# A helical minibinder against a maltogenic amylase-like enzyme

The starting design was an 87-residue, four-helix minibinder set against a maltogenic amylase-like enzyme from Halanaerobium saccharolyticum, possibly a single domain of it.

Target: MVWLKVNPNYKEVNVEKVLADPDSLFYFYQKLIKLRQESIYAETLIDGSYQQLLEENQDSMAYFRIGSEKKVLVIANFRSEKINLELNYQIRKLILSNYTDGEGRLKAAQGKINYIFRPFETLVLEVE

Starting design: NKIIKKLKKILKKLNKKIKKNKDNFELQKKYLKMLILILLLMGIEEIEKLEKKHIKKVKKNKDPSDFEVLKEFAEELLKIIEEEEKK

Computed backbone of the complex, before any changes:
Amino acid sequence: MVWLKVNPNYKEVNVEKVLADPDSLFYFYQKLIKLRQESIYAETLIDGSYQQLLEENQDSMAYFRIGSEKKVLVIANFRSEKINLELNYQIRKLILSNYTDGEGRLKAAQGKINYIFRPFETLVLEVE
Amino acid sequence: NKIIKKLKKILKKLNKKIKKNKDNFELQKKYLKMLILILLLMGIEEIEKLEKKHIKKVKKNKDPSDFEVLKEFAEELLKIIEEEEKK
């Protein structure tokens, strides 16, 4: 009650901007929760096995989640600089990324084994 | 536990670096989204418990604009990681 008197319009303005921003952290977190609990990948991401990849690479993190029907690759650049990582997988779909243009970049890199990951770029991929 | 230890070392080092780049808001957003993606999709029990705690806040929060919910979540994740380092 008291804080509403001090800055009544600040929250309303911020709410409208976040709700209108499809790239907001809140909506991103919401998408991720729904992916884990309500999507066709839920069984894989909750009950699937875990297989670490790139164990010796200090600049990246990668792993598989392997379910009965789906296999998901999560791969990330831990650096604030570009790095080059091998993506030698049969990619069925880009499920989610922290970059909005990831699908277009994957299509443009078609036929190449190596992919240049931008700062902190993370791809969640359905693979075969 | 070996995977958690390795991740903690890497994330602690990265967190120091990203704090030095506080002025780059877009880079900070990429970092936070990466952290959430990596940690929530690993299927780690401690993180799943934290997710369940925050799901209620996210689903009940009629004011979704607040960066504070995600900041609180990220801080608790880092606290879990830091506490495991002391073991």

Binder helix 2 ran through the middle of the site, laying M34, L37, I38, L41 and M42 against a largely hydrophobic surface. Helix 1 covered target F78, while helices 3 and 4 met the target helix bearing L25, Y29 and R36.

All structures and outcomes here were computed from models of the interface, not measured. Changes were carried forward only where stated.

## Y31→F + F73→W

Binder Y31 rested against target F120, and binder F73 against target Y29. The changed design came out ahead in the prediction, and both changes were kept. In a shifted pose, F31 still met target F120, while W73 spanned target L25, F26 and Y29. The larger ring plausibly buried more hydrophobic surface, though neither change was tested alone.

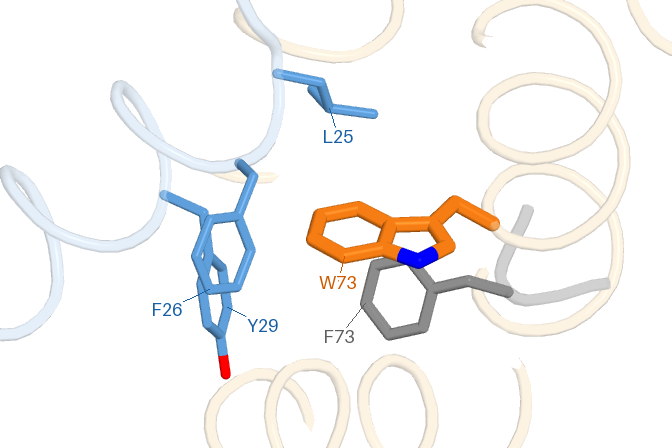
F73→W beside target L25, F26 and Y29, with the old side chain gray (overlaid on the new pose), the new one orange and target residues blue. Each close-up shows one of several predicted models, with close polar atoms joined by dashes; the text follows the consensus of the predictions, so the two can differ.

## L27→S + W73→I

Binder L27 lay against target P119 and F120, and W73 covered target L25, F26 and Y29. The score was essentially unchanged. S27 only grazed target F120, and I73 held just target L25. Binder K33 gained a salt bridge to target D23, which may have offset the losses.

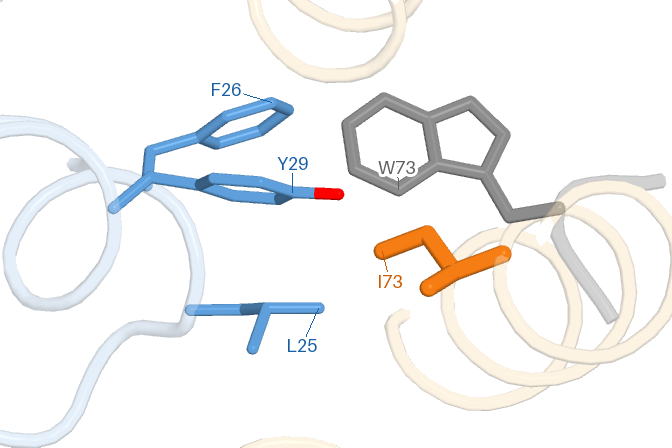
W73→I with target L25, F26 and Y29.

## K29→I + L32→V + E51→R

Binder K29 hydrogen-bonded to the backbone of target D23, binder L32 touched target L25, and binder E51 met target F26 and Y29. This design was inferior by the score. The binder moved, I29 and V32 made little contact, and R51 lay against target I33. Lost hydrogen bonds or thinner packing around target L25 could be responsible.

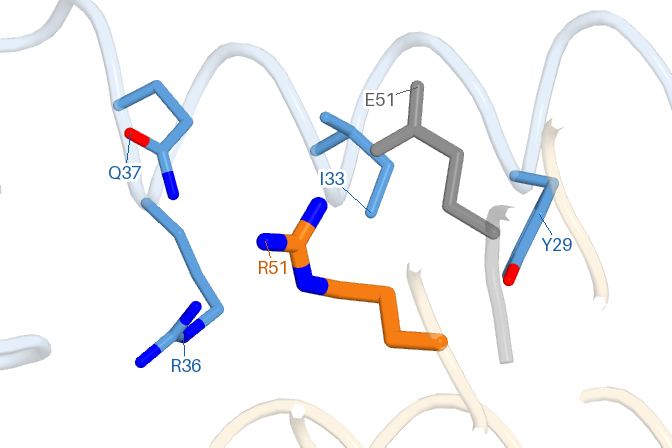
E51→R, with the old binder overlaid on the new pose, near target Y29, I33, R36 and Q37.

## K2→Q

Binder K2 only brushed target E55. With glutamine, the design was more likely to bind, by the model, and became the best design so far. Q2 lightly touched target Q52 and E55, too little contact to explain the gain.

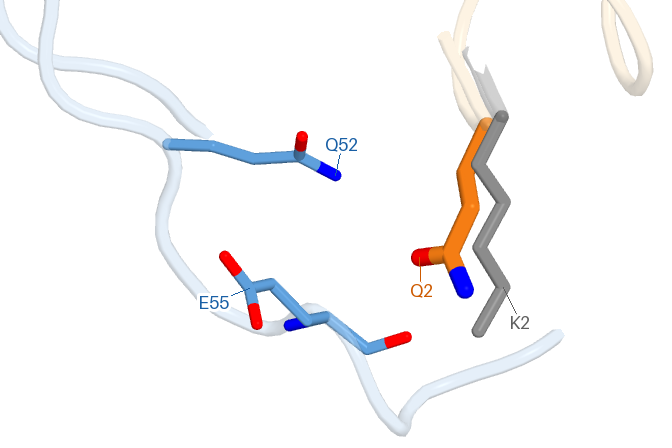
K2→Q with target Q52 and E55.

## I3→T + K30→L + I55→V

Binder I3 sat against target Q52 and M61, K30 hydrogen-bonded to target N98 and touched Y99, and I55 had no lasting contact. The combination came out behind in the prediction. T3 hydrogen-bonded to target Q52, L30 lost lysine's side-chain bond, and V55 reached target F26. Less hydrophobic bulk beside target M61 was one possible cost.

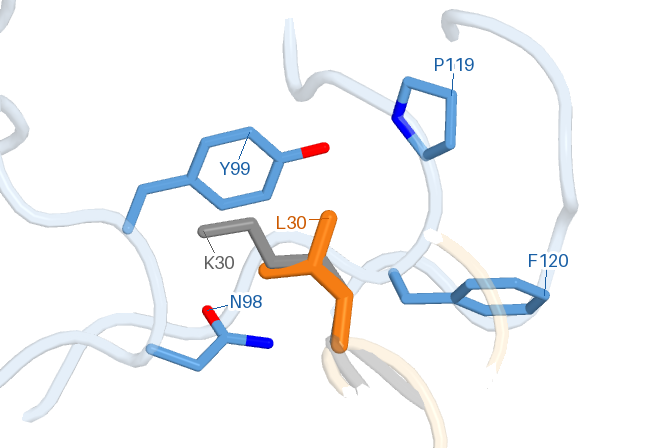
K30→L among target N98, Y99, P119 and F120.

## I47→L

Binder I47 hydrogen-bonded to target Y29 through its backbone. The leucine version was less likely to bind, by the model. L47 kept that bond and leaned on the ring, but binder L50 and E51 lost contacts with target Y29 and F26, respectively. The different branching may have displaced these neighbors.

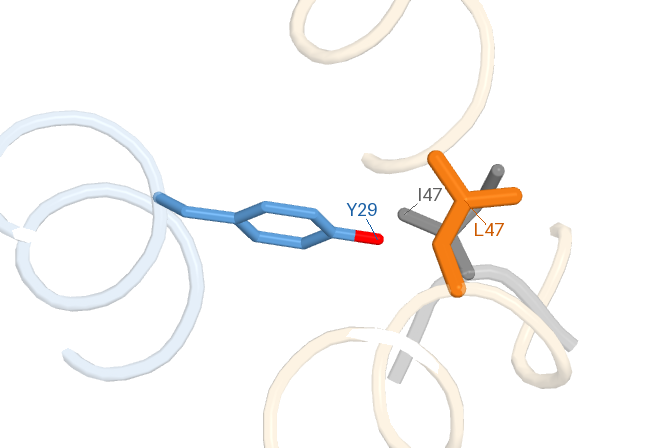
I47→L beside target Y29.

## E45→D

Binder E45 formed a salt bridge with target R36. Shortening it left the prediction level. D45 kept the bridge, suggesting that either acid could reach the arginine.

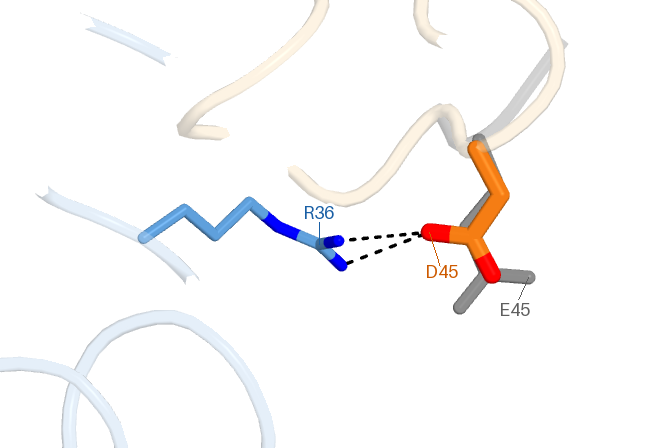
E45→D beside target R36.

## L14→T + K30→L + L40→I

Binder L14 had no regular partner, K30 met target N98 and Y99, and L40 lay against target L32, I33 and R36. By the score, the design was neither superior nor inferior. T14 stayed clear, L30 kept both partners, and I40 added target Y29. Binder E45 lost its salt bridge, perhaps balanced by new helix 1 contacts.

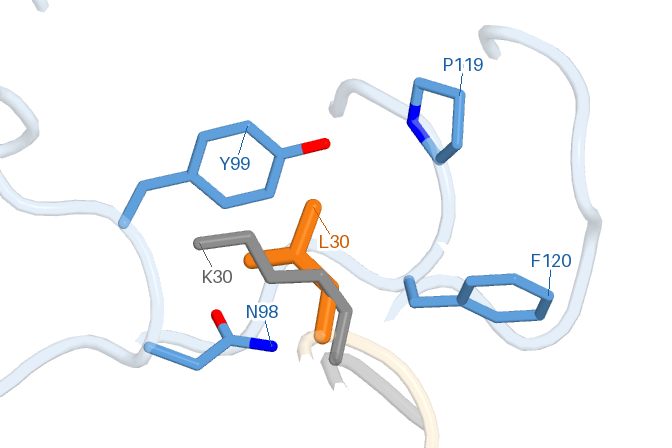
K30→L with target N98, Y99, P119 and F120.

## W73→Y

Binder W73 spanned target L25, F26 and Y29. Tyrosine came out far behind in the prediction. It touched the same residues, although binder E51 lost its contact with target F26 and its hydrogen bond to Y29. A hydroxyl may have suited this hydrophobic patch poorly, but the contacts hardly explained so large a drop.

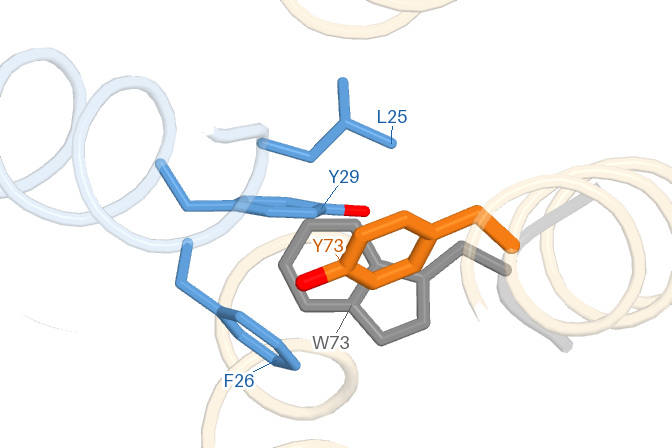
W73→Y against target L25, F26 and Y29.

## K33→N + M42→L

Binder K33 hydrogen-bonded to the backbone of target D23 and lay along L25, F28 and N98; binder M42 touched target Y50 and Y63. The design was about as likely to bind as before, by the model. N33 retained only target F28, while L42 reproduced methionine's contacts. Lysine's long reach appeared dispensable in this pairing.

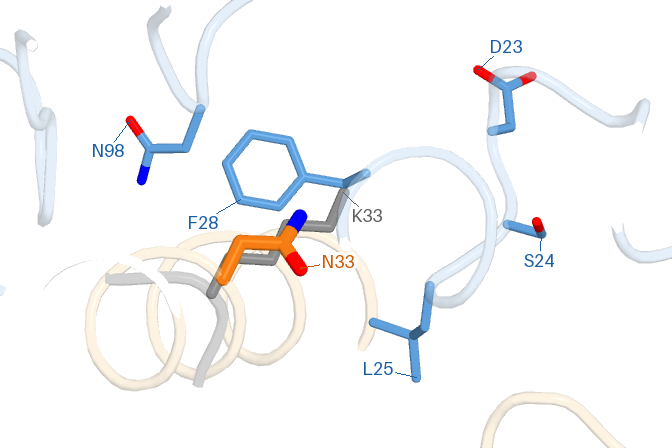
K33→N near target D23, L25, F28 and N98.

## K6→Q + L7→V + E48→V

Binder K6 bonded to the backbone of target N57 and touched Q58 and F78. Binder L7 also met target F78, while E48 bridged to target R36 and hydrogen-bonded to Q37. The result was far inferior by the score. The binder repositioned, Q6 and V7 nearly or wholly disengaged, and V48 touched target R36 without pairing its charge. Both sides of the interface probably suffered.

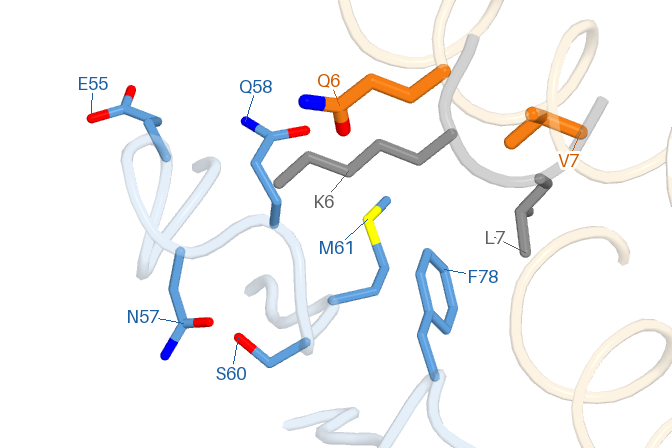
K6→Q + L7→V near target N57, Q58, M61 and F78.

## L7→E

Binder L7 rested on target F78. Glutamate made the design much less likely to bind, by the model. E7 found no stable partner, and in the altered pose binder I3 and K6 also lost contacts. Together with the valine design, this suggested that helix 1 needed a hydrophobic side chain long enough to reach the ring.

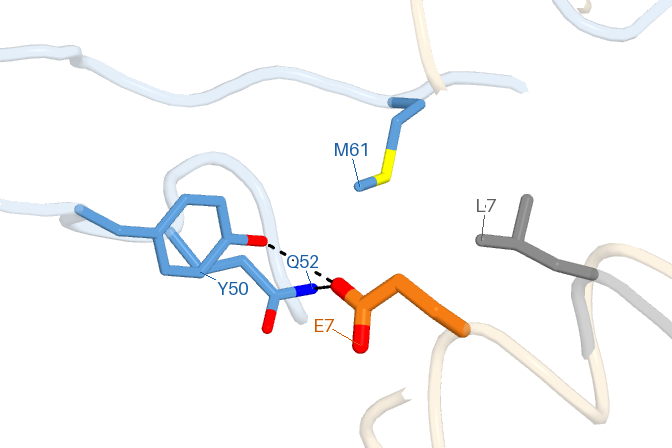
L7→E, with the old binder overlaid on the new pose, near target Y50, Q52 and M61.

## K6→H + D66→Q

Binder K6 engaged target N57, Q58 and F78, while D66 touched target S24 and sat near the like-charged D21. This pair fell far behind in the prediction. H6 bonded to target Q52 instead, Q66 met target F26, and binder I3 and L7 lost their partners as the pose changed. Dislodging helix 1 probably outweighed any relief of charge repulsion.

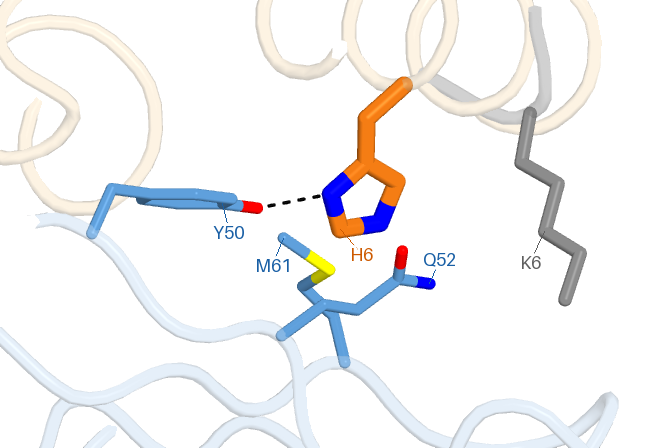
K6→H, with the old binder overlaid on the new pose, near target Y50, Q52 and M61.

## L37→F + W73→F

Binder L37 nestled among target F28, L32, T122 and V124, and W73 covered target L25, F26 and Y29. By the score, the design was greatly inferior. F37 additionally reached target L96, S97 and N98, but the binder shifted and F73 lost target F26. The ring at 37 may have been too bulky, although the smaller residue at 73 could share the blame.

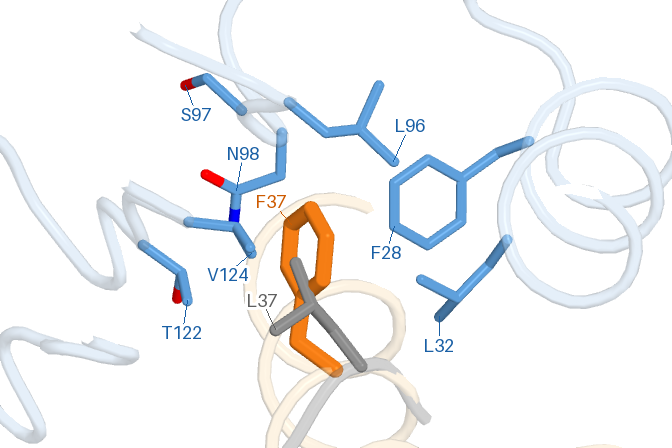
L37→F among target F28, L32, L96, N98, T122 and V124.

## F31→I + E51→Y + V58→L

Binder F31 touched target F120, E51 met target F26 and Y29, and V58 made no consistent contact. The design proved superior by the score, and all three changes were carried forward. I31 kept target F120, Y51 lay along target Y29, Q30 and I33, and L58 reached target V15, V18 and F26. Broader hydrophobic coverage by helix 3 likely helped, though no change was isolated.

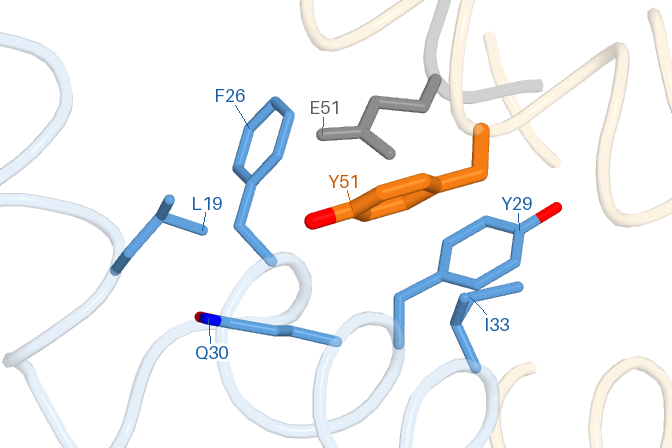
E51→Y with target L19, F26, Y29, Q30 and I33.

## K30→L

Binder K30 now touched target Y99 and bonded to target N98 only through its own backbone. Leucine alone came out even in the prediction. It preserved that bond, which needs no particular side chain, and lay against both residues. This hinted that I3→T or I55→V had caused the earlier setback.

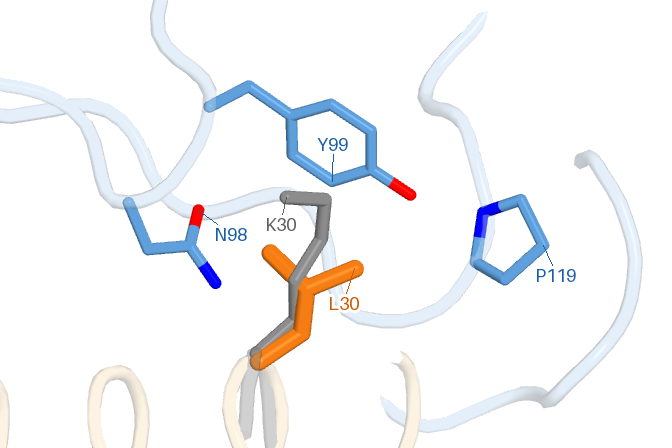
K30→L beside target N98, Y99 and P119.

## I31→F + L40→I + E48→N

Binder I31 met target F120, L40 lay against target L32, I33 and R36, and E48 engaged target I33, R36 and Q37. The design was far less likely to bind, by the model. F31 kept its partner, I40 touched only target Y29 and L32, and N48 scarcely reached target R36. Because F31 and I40 had been tolerated before, the lost salt bridge was the leading suspect.

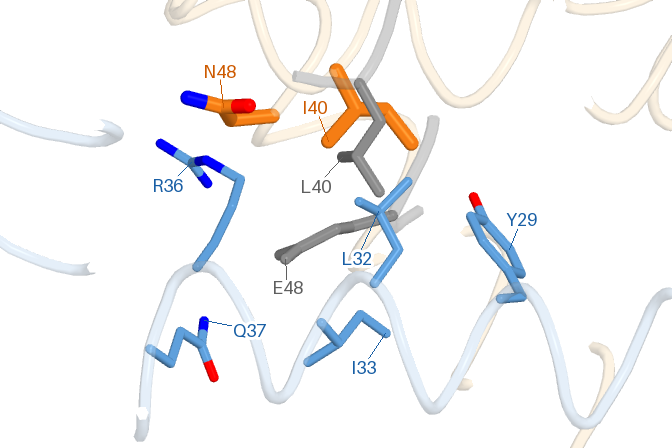
L40→I + E48→N near target Y29, L32, I33, R36 and Q37.

## The final design and what the target wants

The best design overall differed from the start by K2→Q + Y31→I + E51→Y + V58→L + F73→W. It came out far ahead of the start in the prediction, with a confidently modelled interface.

Final design: NQIIKKLKKILKKLNKKIKKNKDNFELQKKILKMLILILLLMGIEEIEKLYKKHIKKLKKNKDPSDFEVLKEWAEELLKIIEEEEKK

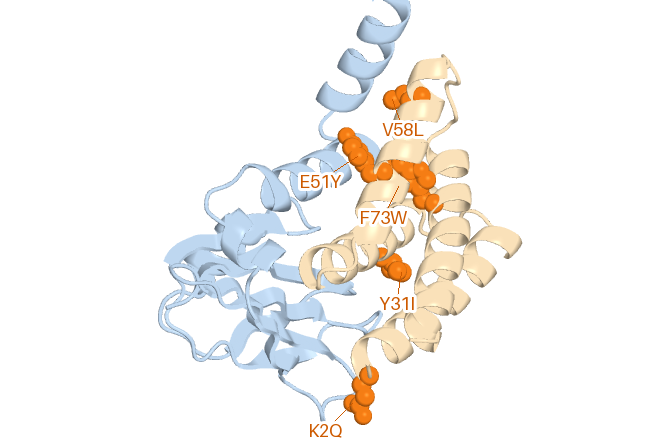
The whole final complex, with the target pale blue, the binder pale orange and side chains that differ from the start as orange spheres.

The predictions favored a hydrophobic helix 2 at the center, with binder M34, L37, I38, L41 and M42 covering the surface from target F28 and L32 to Y63 and F78. On one flank, they favored binder L7 against target F78, with K6 bonding to the nearby target backbone. On the other, they favored large side chains, binder Y51, L58 and W73, over the target patch around F26 and Y29, and the acid E48 opposite target R36 and Q37. Binder Q2 helped for unclear reasons, while position 30 accepted leucine and position 45 either acid.

The clearest changes to avoid, each tested alone, were glutamate at binder position 7, tyrosine at 73 and leucine at 47. Replacing binder K6, neutralizing E48 and enlarging L37 also accompanied large predicted losses, but only in combination with other changes.